Side-chain swaps in a minibinder against a Clostridiaceae integrase

The target is an integrase from Clostridiaceae, possibly a single domain of it.

Target sequence: MAVTIEKVNDNYIMVSFNYSYDNVLAIKKIEGSRWNEGKKAWIVPNTNKALHAISVAFCDEDIIFDSSIDLFDL

Starting binder sequence: SRSIKILRKLKKKADKVNVLRGKNGEPEAKFIQVKKISEKEVEKVIDAVKELKKKGKNILAVPDKKGNETTLNVLILDEELAKEV

Structure prediction before any mutation:
């Protein structure tokens, strides 16, 4: 099952994946991450720090990515 | 270009390369991780990334030091650049 990363708005991104203990631990370490029951996904700040942390945590996973996500601190 | 050649060389020795794909299955981003990278090579990559940023490319390089070892993580969010590297 792939990890999906999608833009919610300019300030937040949505990360969804099949449950695993390690995946939940990884996403919880990201500052500001929140579970959203309605979307069945994690809401994470749209920041370079968060995007980097997601890339590291899920580096072994197939990632579906929305190219509209921009790095803020270029 | 020289900056792209530097990134390709980094990719060849990477411990991890992950291609981030759009919903249509096409590559849209790329993640490159090199563990135990020298400071000299980190400098070279950081300079290459700065050059690419000046050209408007969406790319990030983050060194992570743990003890005497440095891991370099490069995230390419530019679709064209991700395909070229």

All structures and binding outcomes here are computed estimates, and none has been measured.

After the swap of binder Arg21 to Lys, does the binder hold the target more or less avidly? Apparently neither; predicted binding looks unchanged, and the starting design remains the running best. Arg21, in the first strand, forms backbone-to-backbone hydrogen bonds with target Ile63 and Phe65. Lysine keeps them, which probably explains the tolerance, although binder Glu28 loses a hydrogen bond to target Ser67 and binder Asn58 loses contact with target Leu71.

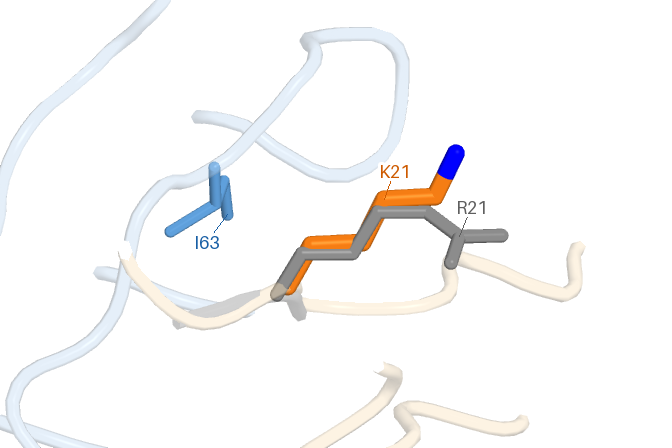
Arg21 to Lys beside target Ile63, with the old side chain gray, the new one orange and the target residue blue. In every panel, a dashed line is a polar contact in that particular model; the description keeps to bonds found in a majority of the models.

Is Val62 to Ile harmful or helpful to the complex? Helpful, by prediction, and this mutant becomes the running best. Both side chains rest against target His52 from the binder's third strand. Isoleucine's extra carbon may fill the space more snugly, and two contacts appear elsewhere: binder Glu28 meets target Phe65, and binder Asn73 meets target Val56.

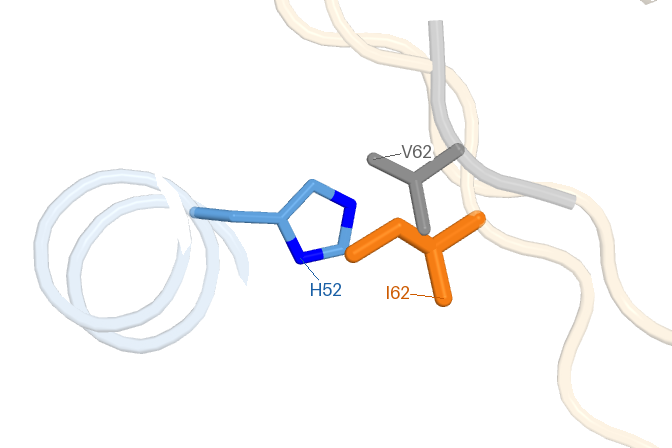
Val62 to Ile beside target His52.

Is the interaction likely to be reinforced by Arg21 to Ile? No, it is predicted to be badly undermined, so Arg21 stays. The mutant cannot be placed reliably on the target, leaving the fate of the backbone bonds to target Ile63 and Phe65 unknown. Since lysine is tolerated, this position may need a long, flexible or positive side chain, and isoleucine is branched and hydrophobic.

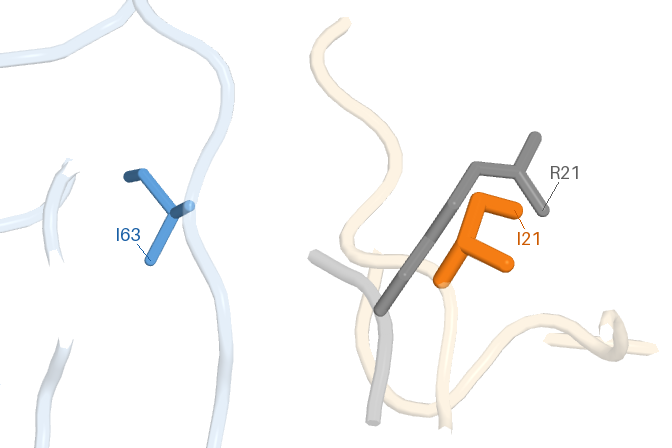
Arg21 to Ile, laid onto the earlier design's pose, with target Ile63.

Were the binder to carry Lys16 to Tyr, how would it fare against the running best? Far worse, the prediction says, and the swap is dropped. Lys16, in the first strand, lies against target Cys59 and forms a salt bridge with target Asp60. No dependable bound arrangement emerges for the mutant, plausibly because a neutral ring cannot replace that charge pairing.

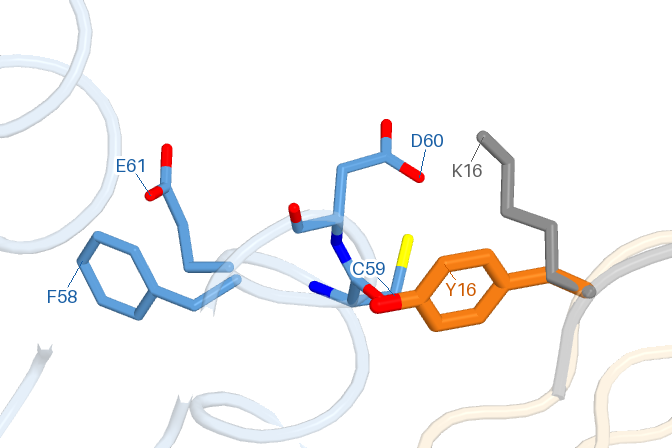
Lys16 to Tyr, laid onto the earlier design's pose, with target Phe58, Cys59, Asp60 and Glu61.

Is there any binding benefit from Glu79 to Lys? Yes, a predicted benefit, and Lys79 joins Ile62 in the running best. The contacts do not explain it: neither residue at this site in the third helix touches the target consistently, and binder Asn18 even loses its hydrogen bond to the backbone of target Phe58. The target has more acidic than basic residues, so a more positive binder may be favored at a distance.

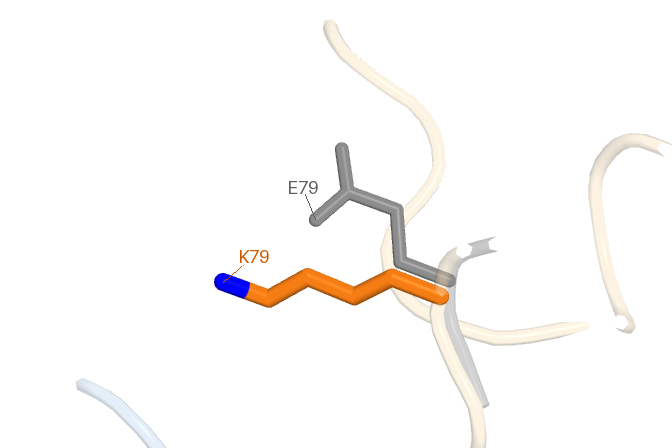
Glu79 to Lys, with no target residue close enough to be drawn.

Does Leu60 to Tyr sacrifice binding strength? Yes, a great deal of predicted strength, so Leu60 is retained. From the third strand, leucine nestles against target Asn48 and His52. Tyrosine keeps both contacts and adds target Lys49, so no lost contact accounts for the drop. Its larger, more polar ring may simply fit this target helix poorly.

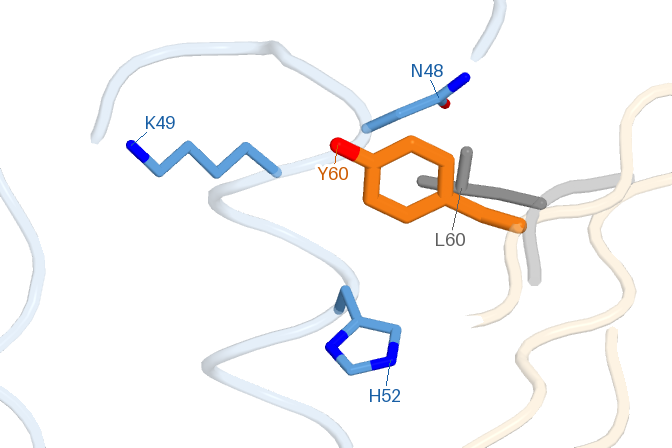
Leu60 to Tyr with target Asn48, Lys49 and His52.

After Leu20 to Tyr, does the binder bind more or less avidly? Less avidly, as modelled, and the running best stands. Leu20, in the first strand, sits against hydrophobic target Ile63 and Phe65. Tyrosine still touches both and adds a hydrogen bond to target Ser55. However, binder Asn18 loses its bond to the backbone of target Glu61, and binder Arg21 loses its backbone bond to target Ile63. The bulkier ring probably nudges the strand out of alignment, costing more than the new bond returns.

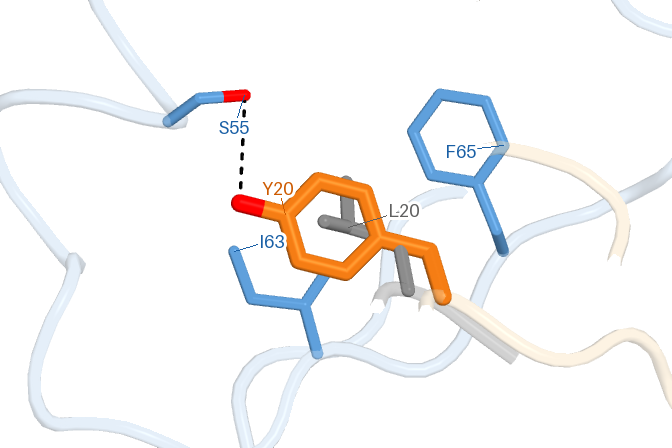
Leu20 to Tyr with target Ser55, Ile63 and Phe65.

Does Glu28 to Lys harm or help the complex? It is predicted to help, and Lys28 is carried forward alongside Ile62 and Lys79. This second-strand residue leans on target Phe65 before and after, so the contacts alone give no reason. Charge is a plausible one, since the target loop following Phe65 carries Asp66, and lysine would turn repulsion into attraction.

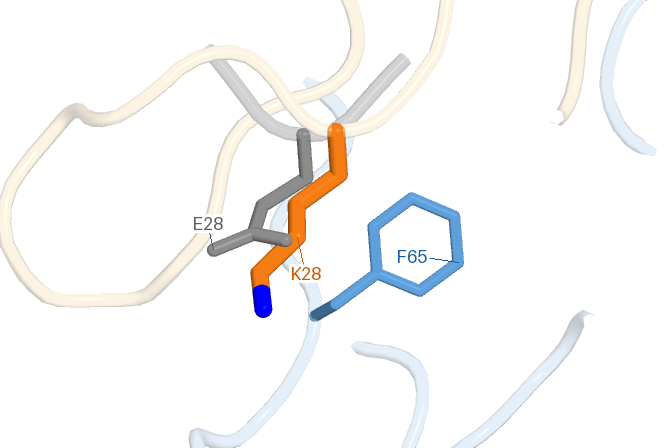
Glu28 to Lys beside target Phe65.

Is Leu77 to Lys likely to reinforce the interaction? No, the computed interaction is severely weakened, and leucine stays. In the running best, this binder loop residue contacts target Asn48 and Leu51, whereas the mutant has no trustworthy placement. A charged amine is costly to remove from water, which probably makes lysine a poor partner for the target's leucine.

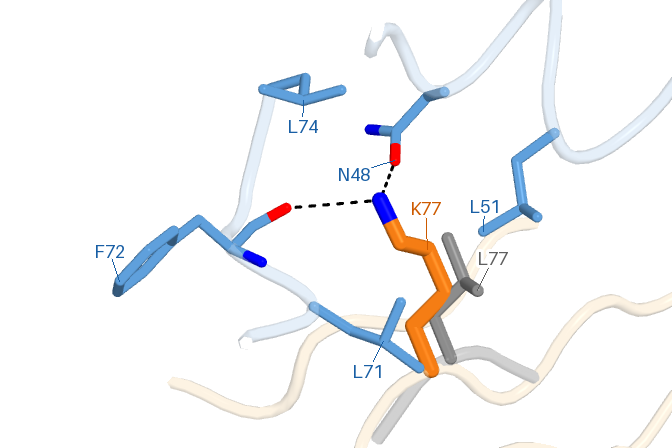
Leu77 to Lys with target Asn48, Leu51, Leu71, Phe72 and Leu74.

How would a binder carrying Lys16 to Ala compare with the running best? It is expected to fare far worse and is set aside. The salt bridge to target Asp60 disappears, and alanine only grazes target Cys59. A new contact between binder Asn18 and that cysteine does not compensate. With both a large and a small neutral replacement faring badly, the positive charge looks like the important feature.

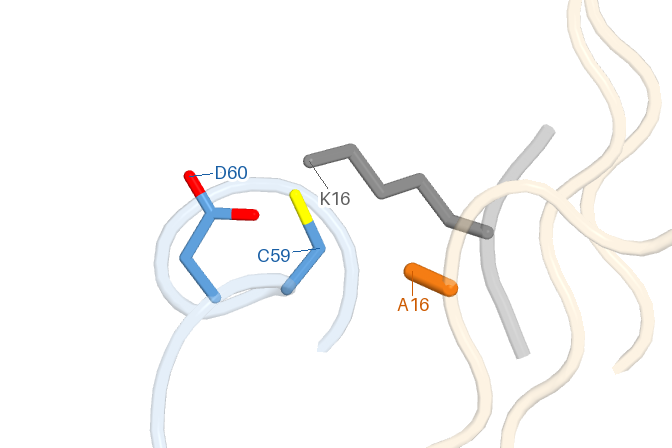
Lys16 to Ala with target Cys59 and Asp60.

Does Asn18 to Val bring any binding benefit? None; it is a large predicted liability and is not kept. From the first strand, Asn18 hydrogen-bonds to the backbone of target Cys59 and Glu61. Valine's side chain cannot make such bonds, which may be why the mutant finds no convincing position on the target.

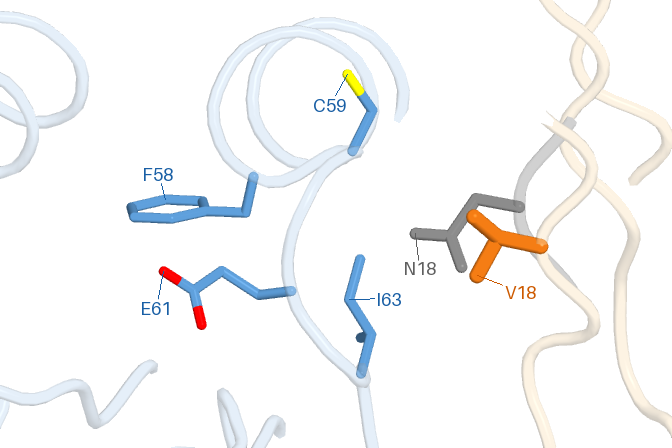
Asn18 to Val with target Phe58, Cys59, Glu61 and Ile63.

Is binding strength sacrificed by Ile62 to Arg? Yes, predicted strength falls sharply, and Ile62 remains. Arginine still lies against target His52, so the contact partner does not reveal the cause. A long, charged side chain presumably suits this spot less well than compact, hydrophobic valine or isoleucine.

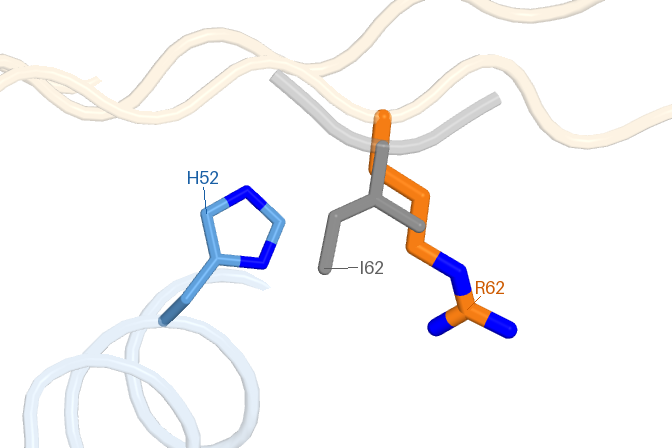
Ile62 to Arg beside target His52.

With Asn18 to Leu, is the target bound more or less avidly? Much less avidly, according to the prediction, so the running best keeps Asn18. The mutant's bound position is uncertain. Leucine is close to asparagine in size and shape but has no amide to offer the backbone of target Cys59 and Glu61. Together with the valine mutant, this suggests that hydrogen bonding is what the position needs.

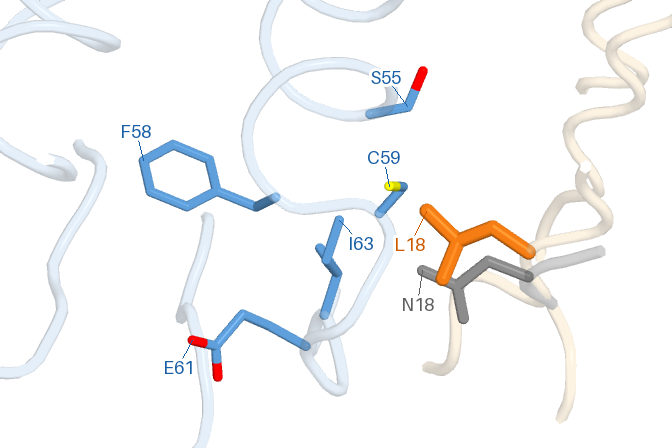
Asn18 to Leu with target Ser55, Phe58, Cys59, Glu61 and Ile63.

Is Gly22 to Tyr harmful or helpful to the complex? Neither; it is computed to be roughly neutral and is not adopted. This first-strand glycine only brushes target Ile64 and Phe65. Tyrosine reaches target Ser67, and binder Lys23 gains contact with target Ile64. There seems to be room for a ring here, but little reward for adding one.

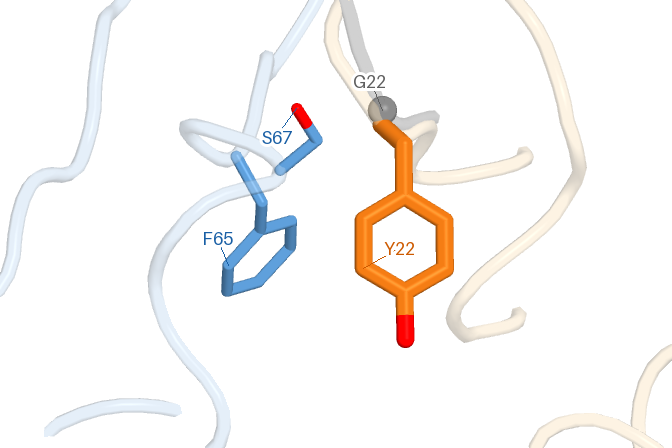
Gly22 to Tyr with target Phe65 and Ser67.

Is the interaction likely to be reinforced by Lys23 to Arg? No, it is predicted to stay much as it is, and the running best is unchanged. Lys23, in a binder loop, makes a backbone-to-backbone hydrogen bond with target Phe65 and rests on target Asp66. Arginine makes only glancing contact with target Ile64, Phe65 and Asp66, which suggests that the firmer contacts contribute little.

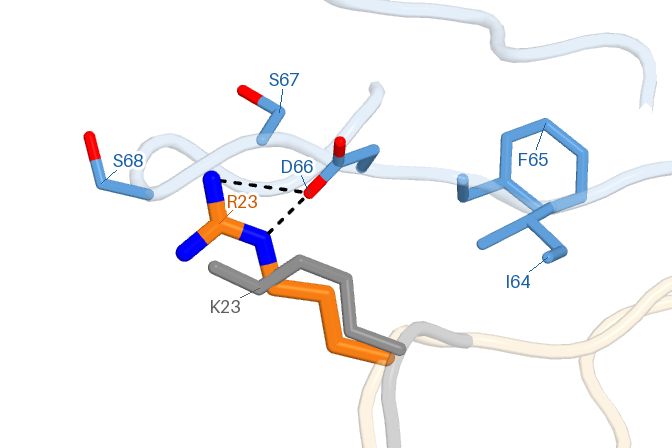
Lys23 to Arg with target Ile64, Phe65, Asp66, Ser67 and Ser68.

Were the binder to carry Ile62 to Met, how would it fare? Far worse than the running best, by prediction, so isoleucine stays. Methionine also touches target His52, leaving the loss unexplained by contacts. Hydrophobicity alone appears insufficient: valine and isoleucine branch close to the backbone, a shape that suits strands, while methionine and arginine are longer and more flexible.

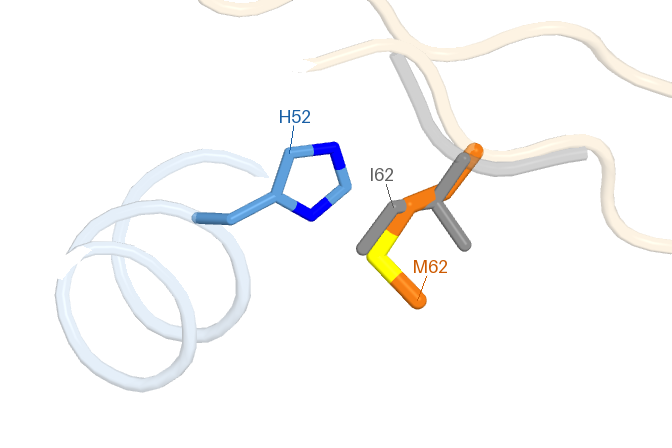
Ile62 to Met beside target His52.

Does Lys23 to Glu sacrifice binding strength? No, predicted strength is about preserved, though the swap is not carried forward. Glutamate keeps the backbone bond to target Phe65 and the contact with target Asp66, despite bringing like charges together. Water around these loops may soften the repulsion, and the arginine mutant likewise suggests that this side chain matters little.

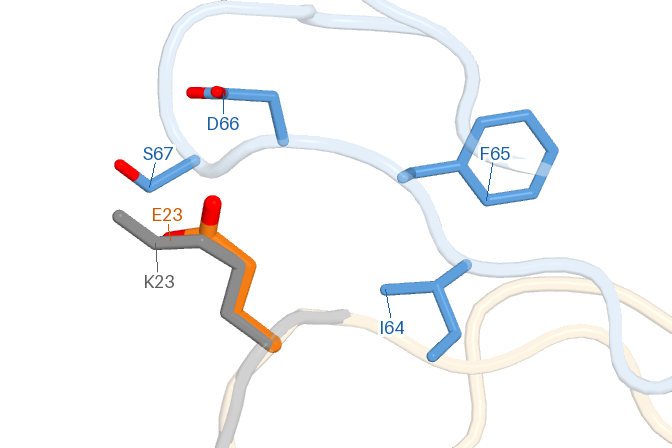
Lys23 to Glu with target Ile64, Phe65, Asp66 and Ser67.

The best design overall combines Val62 to Ile, Glu79 to Lys and Glu28 to Lys. Its predicted binding is far better than that of the starting design, and its interface is modelled with confidence.

Final binder sequence: SRSIKILRKLKKKADKVNVLRGKNGEPKAKFIQVKKISEKEVEKVIDAVKELKKKGKNILAIPDKKGNETTLNVLILDKELAKEV

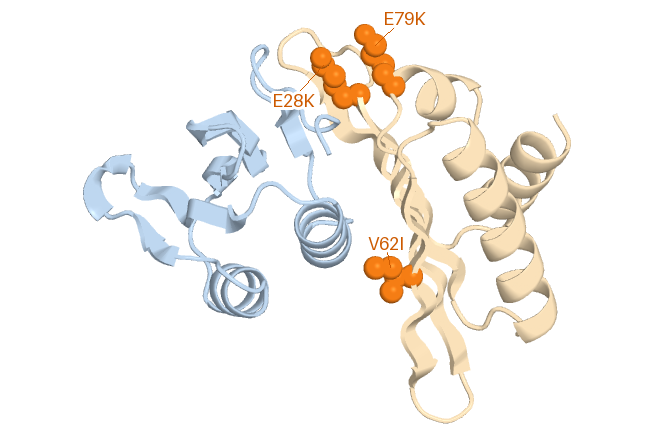
The whole final complex, with the target pale blue, the binder pale orange and the side chains that differ from the start as orange spheres.

The predictions favor a binder whose first strand pairs with the backbone of target Ile63 and Phe65. Along that strand, they favor a positive Lys16 for target Asp60, a hydrogen-bonding Asn18 for the target loop's backbone, a moderately sized hydrophobic Leu20, and arginine or lysine at position 21. Against the target helix bearing Asn48, Leu51 and His52, they favor leucines at binder positions 60 and 77 and a compact, branched isoleucine at 62. Binder Phe31, Asn58, Asn73 and Leu75 also contact this helix, but their preferences are untested.

Lysine is preferred over glutamate at binder positions 28 and 79, while positions 22 and 23 tolerate the swaps tried. The predictions argue against neutral residues at 16, hydrophobic ones at 18, isoleucine at 21, tyrosine at 20 or 60, long flexible side chains at 62, and lysine at 77.